# Variants of a minibinder against THEM4

The target was the acyl-coenzyme A thioesterase THEM4.

Target sequence: MLGFLAMGIRDLDRSMLKPLTNTFGFASNCFVCEPTNEAGLRLSFCHDDERDVVVARHTFGTQHSGAPSLVHGGVIAAVCDDAMAWASIALAGHFALTAETRLTYLMPIPVDQEVTITGRLIGRVGKQLWLMADVRIGDTVHVRAESRATVLSSEVAATAGVPNGPKGVSRE

Starting binder sequence: DEEVELWAGEDRPARLVAVHKGVDDVIIKRIVGDQVVLDLDFNGKTDTLRLDKKNPRETATINAGGLRFKIKAELVPADN

All structures and binding outcomes described here were computed predictions, and none was measured experimentally.

## V17→T

With the starting design as the baseline, V17→T in binder strand 2 greatly reduced predicted binding. The V17 backbone had hydrogen-bonded to target W130 and R148, whereas the variant could not be placed reliably. Threonine has a similar shape and the same backbone, so these contacts did not explain the loss.

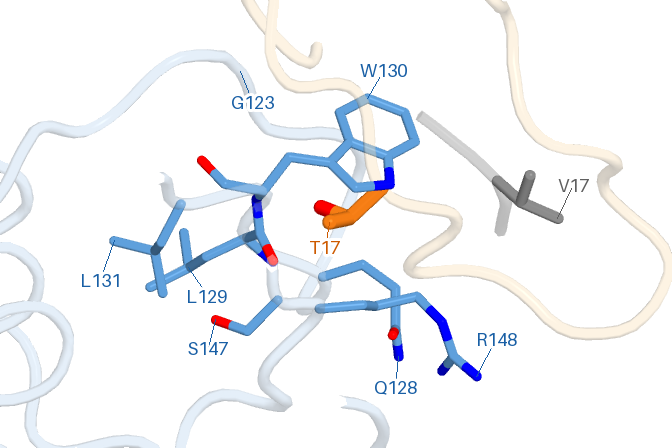
V17→T near target W130 and R148, with the old side chain in gray, the new one in orange and target residues in blue. The close-ups each come from a single predicted structure, whose polar contacts are dashed; the text goes by what most predictions agree on, which may be fewer bonds.

## R12→P

The loop mutation R12→P ranked far lower than the baseline. R12 had only grazed target M132, yet the variant had no dependable binding mode. Proline restricts the backbone and lacks an amide hydrogen, which may have distorted the loop.

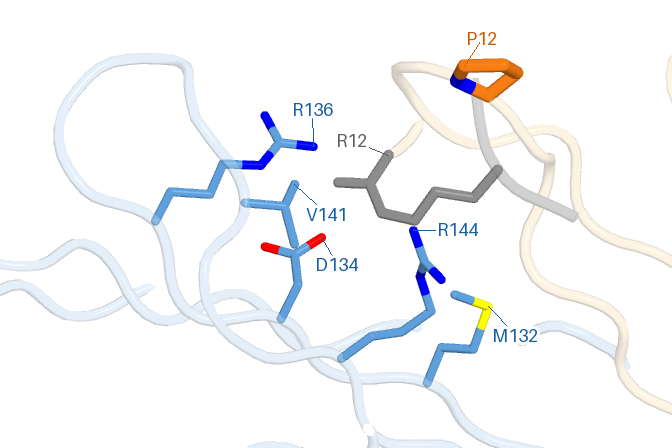
R12→P near target M132, D134 and R144.

## A18→L and I27→R

Combining A18→L in strand 2 with I27→R in strand 3 had a strongly negative predicted effect. Both original residues had rested against target W130, and the new complex was uncertain. Crowding by leucine or a charge in this hydrophobic cluster could have been responsible.

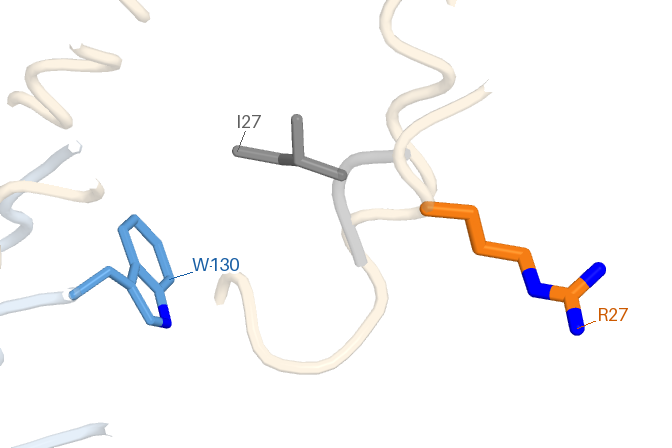
I27→R beside target W130.

## P13→W

Predicted binding fell sharply with the loop mutation P13→W. The proline had made marginal contact with target M132 and E146, and no clear pose emerged with tryptophan. The loop may have needed proline's rigidity or lacked room for an indole ring.

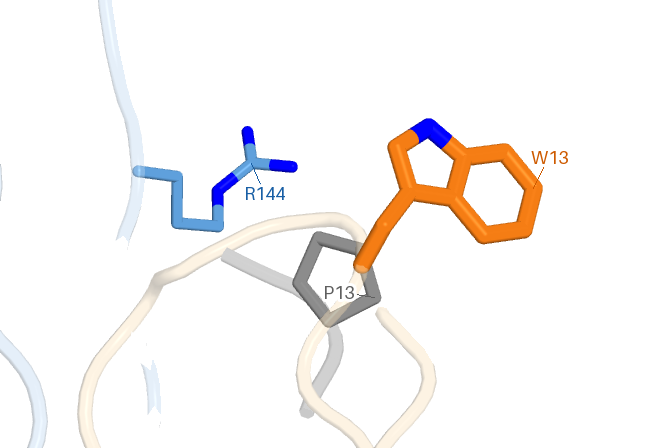
P13→W near target R144.

## W7→F and N80→D

The variant carrying W7→F in strand 1 and N80→D at the C-terminus ranked far lower. W7 had covered target L121, I122 and G123 and shared a backbone hydrogen bond with I122, while N80 had brushed target R136 and D139. The variant's placement was unreliable, and the pair did not separate the effect of a smaller ring from that of an added charge.

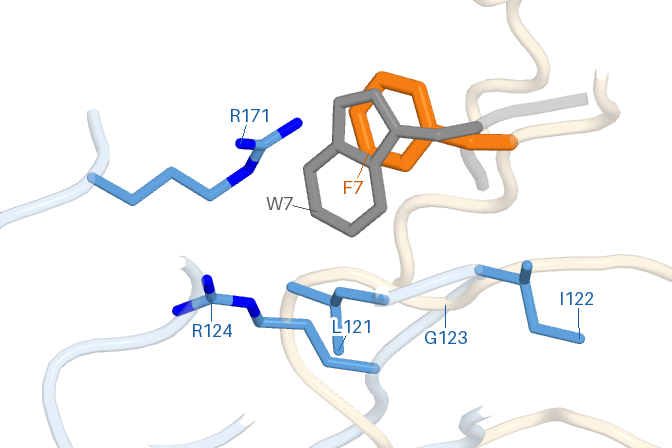
W7→F beside target L121, I122, G123 and R124.

## L6→G

L6→G in strand 1 reduced predicted binding, leaving the starting design as the baseline. L6 had packed against target W130, and the glycine variant gave no convincing complex. Removing the side chain probably cost hydrophobic contact and loosened the strand.

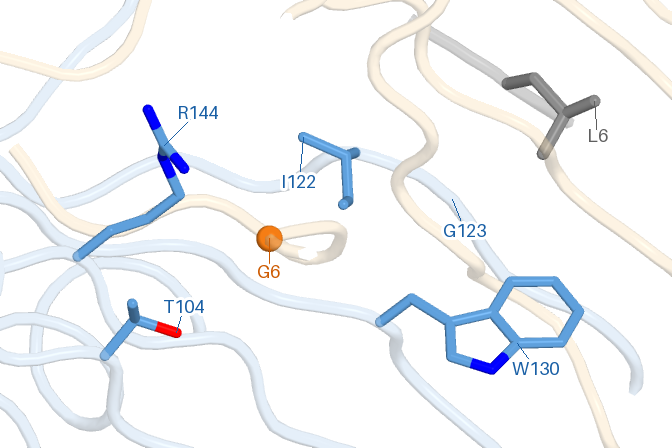
L6→G near target I122, G123 and W130.

## G9→S and V17→T

Together, G9→S in a loop and V17→T in strand 2 improved predicted binding, and both entered the baseline. S9 lightly touched target R120, where glycine had made no consistent contact. T17 retained the backbone hydrogen bonds to target W130 and R148, while binder F69 lost its packing against target V125. Because V17→T alone had ranked far lower, serine appeared to make the difference, although its faint contact did not explain how.

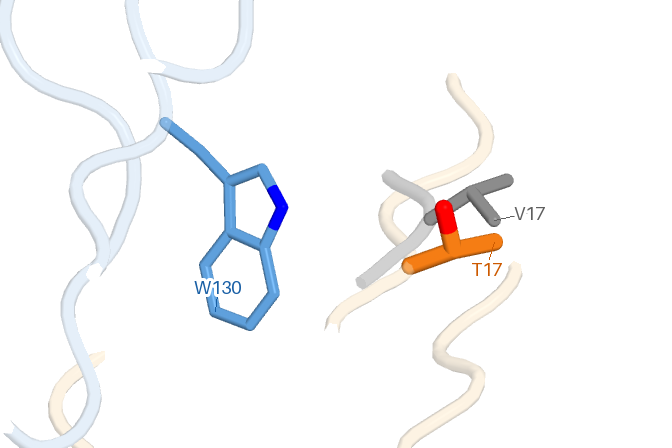
V17→T beside target W130.

## L6→H and L16→Y

The predicted effect of L6→H with L16→Y, in strands 1 and 2, was strongly negative. Both leucines had lain against target W130, and L16 also against target I122, but the variant found no reliable position. A polar histidine or a bulky tyrosine may have fitted this patch poorly.

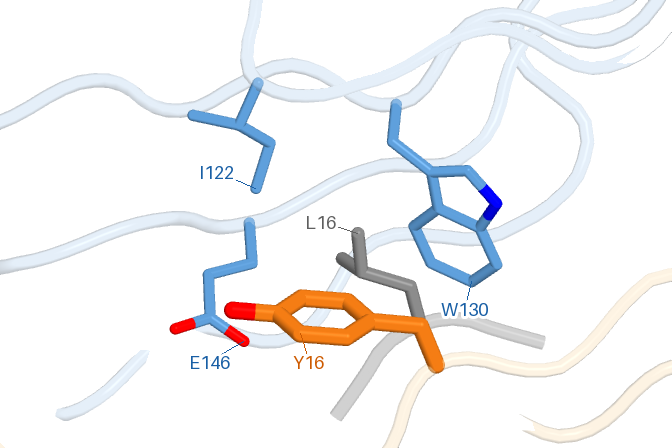
L16→Y among target I122, W130 and E146.

## L16→R and A18→V

Two strand 2 mutations, L16→R and A18→V, greatly reduced predicted binding. L16 had contacted target I122 and W130, and A18 had contacted target Q128 and W130; the new contacts were too uncertain to assign. Arginine may have been repelled by nearby target R148, or branched valine may have been too large for the alanine site.

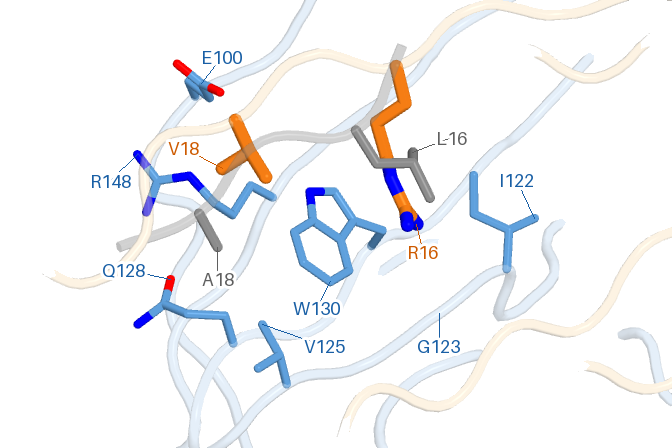
L16→R and A18→V near target I122, Q128, W130 and R148.

## D25→I

D25→I in strand 3 ranked far higher and was carried forward. Aspartate had scarcely reached target V125, whereas isoleucine packed against both V125 and W130. Replacing a carboxylate with a branched hydrocarbon probably extended the hydrophobic cluster around these residues. Elsewhere, binder R12 gained a hydrogen bond to the target A133 backbone, and binder A14 met target E146. Salt bridges from binder E5 to target R124 and from binder D79 to target R120 were lost.

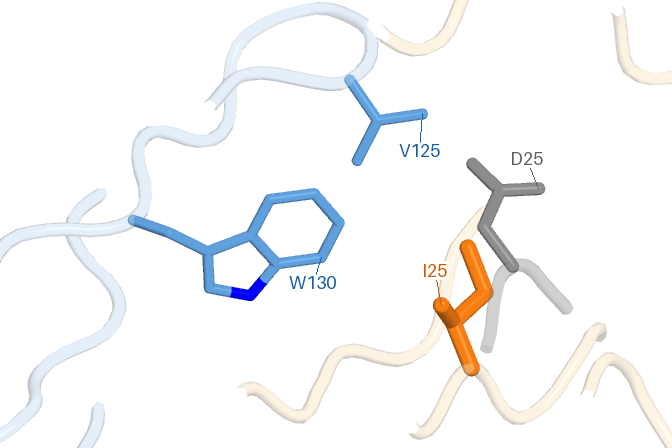
D25→I beside target V125 and W130.

## L16→E and D79→M

Pairing L16→E in strand 2 with D79→M in the C-terminal loop had a positive predicted effect, and this variant became the baseline. D79 had lacked a steady partner. M79 packed against target V53, T118, G119, R120, M132, A133 and D134, and its backbone hydrogen-bonded to target R51. E16 kept leucine's contacts with target I122 and W130 but lay near the like charge of target E146. Burial of the flexible, nonpolar methionine plausibly outweighed that repulsion, although neither mutation was tested alone.

Binder E5 also regained its salt bridge, and binder D11 settled against target M132. Binder R12 exchanged its contacts with target M132, A133 and D134 for a hydrogen bond to the target I122 backbone.

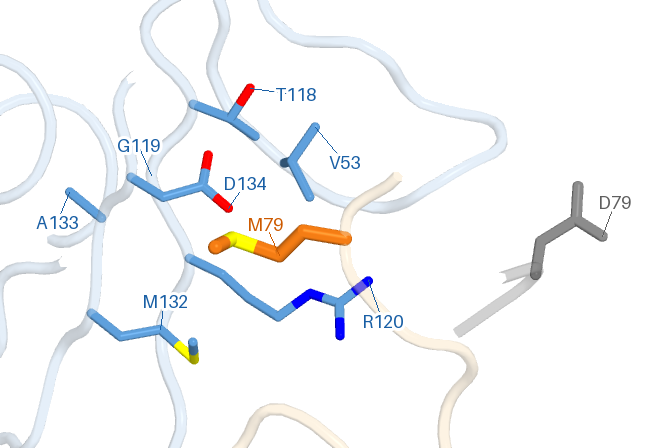
D79→M among target V53, T118, R120, M132 and D134.

## D11→V

The loop variant D11→V ranked lower and was not kept. D11 had leaned on target M132 despite the nearby negative charge of target D134, while valine made no lasting contact. Binder R12 and P13 also lost hold of target I122, and R12 moved against the like-charged target R144. This rearrangement apparently cost more than removing the aspartate's repulsion gained.

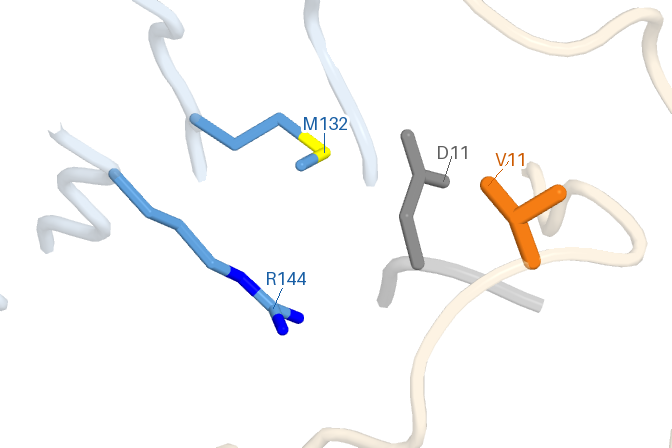
D11→V near target M132 and R144.

## W7→E and H20→I

Predicted binding was much reduced by W7→E with H20→I, in strands 1 and 2. W7 had spanned target L121 through R124, and H20 had sat against target V125. No trustworthy complex was obtained for the variant. Loss of the broad aromatic surface was a plausible cause, but H20→I may have contributed.

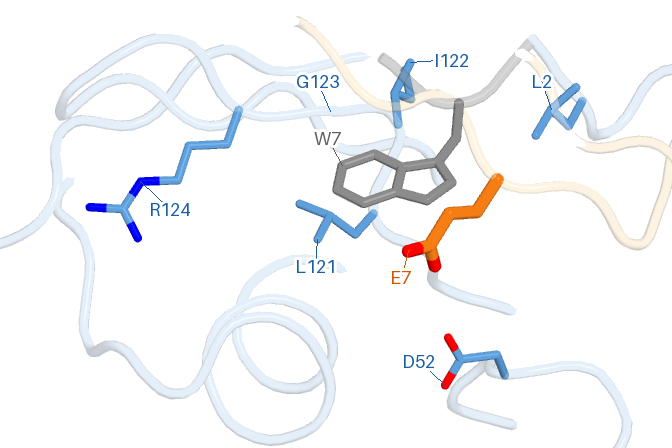
W7→E near target L121, I122, G123 and R124.

## E3→D

E3→D in strand 1 left predicted binding essentially unchanged, and the baseline was retained. Both residues only skimmed target R124, V125 and G126, consistent with a peripheral site where the length of an acidic side chain mattered little.

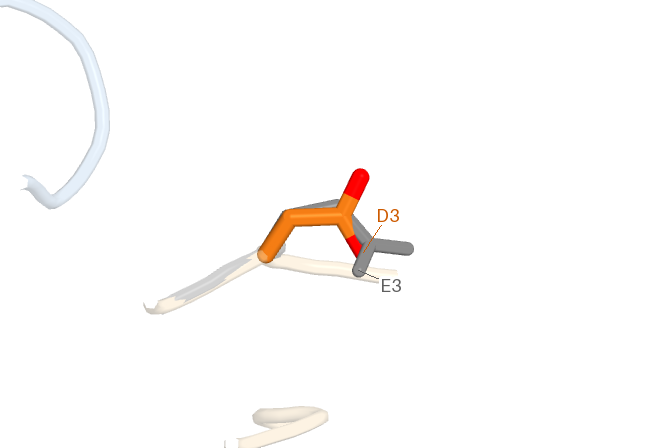
E3→D, with no target residue close enough to be drawn.

## W7→F

On its own, W7→F ranked about level with the baseline and was not adopted. Phenylalanine preserved the packing against target L121 and I122 and the backbone hydrogen bond to I122. It no longer reached target G123 or R124, and binder D11 lost contact with target M132. A smaller aromatic ring thus seemed sufficient, so the earlier loss may have reflected N80→D or the different baseline.

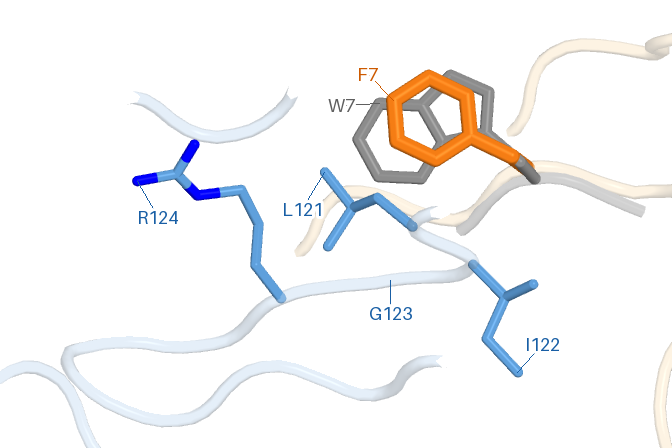
W7→F alongside target L121 through R124.

## P77→K and M79→D

In the C-terminal loop, P77→K with M79→D had a negative predicted effect. P77 had formed a backbone hydrogen bond to target R120, whereas lysine had no stable partner. D79 formed a salt bridge with target R51 but gave up methionine's extensive packing, and binder D11 and R12 lost their contacts with target M132 and I122. The result fitted a preference for methionine at position 79 without isolating it.

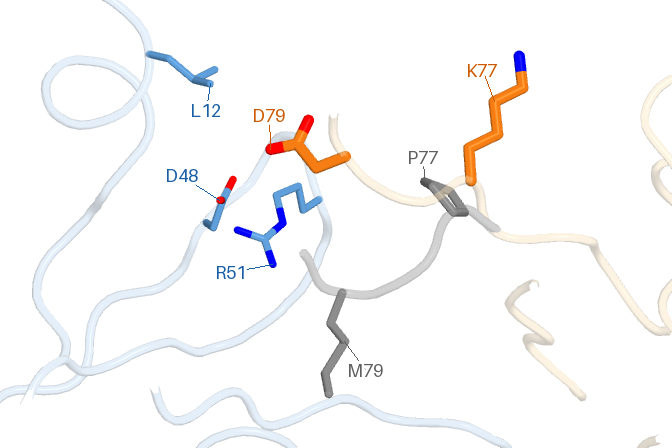
P77→K and M79→D near target L12, D48 and R51.

## Final design and target preferences

The best design carried G9→S, L16→E, V17→T, D25→I and D79→M. It ranked far higher than the start, and its interface was predicted with confidence.

Final binder sequence: DEEVELWASEDRPARETAVHKGVDIVIIKRIVGDQVVLDLDFNGKTDTLRLDKKNPRETATINAGGLRFKIKAELVPAMN

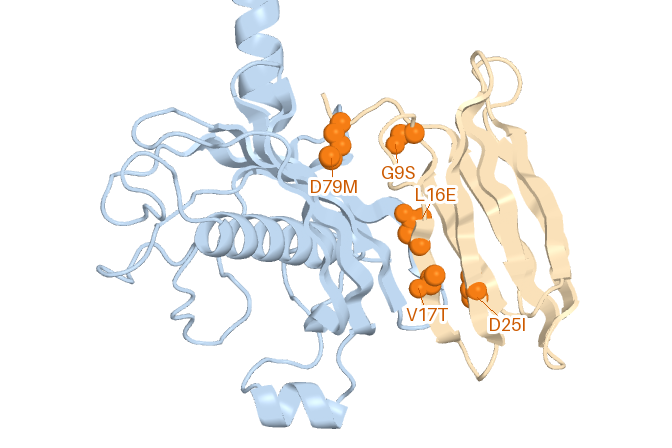
The final complex, with the target in pale blue, the binder in pale orange and side chains that differ from the start as orange spheres.

The predictions favored a binder that paired backbones with a target strand, through binder E5 and W7 and target R124 and I122, and surrounded target V125 and W130 with mostly nonpolar side chains. Binder V4, L6, A18, H20, I25 and I27 supplied that cover, with isoleucine at 25 giving the clearest single gain. Position 7 suited an aromatic ring, and the following loop fared best with D11, R12 and P13. Methionine at 79 with glutamate at 16, and serine at 9 with threonine at 17, were favored as pairs.

The predictions disfavored glycine at 6, valine at 11, proline at 12, tryptophan at 13, and threonine at 17 without serine at 9. Paired mutations also suggested, less firmly, avoiding larger residues at 18, tyrosine or arginine at 16, and charged residues at 7, 27 and 79.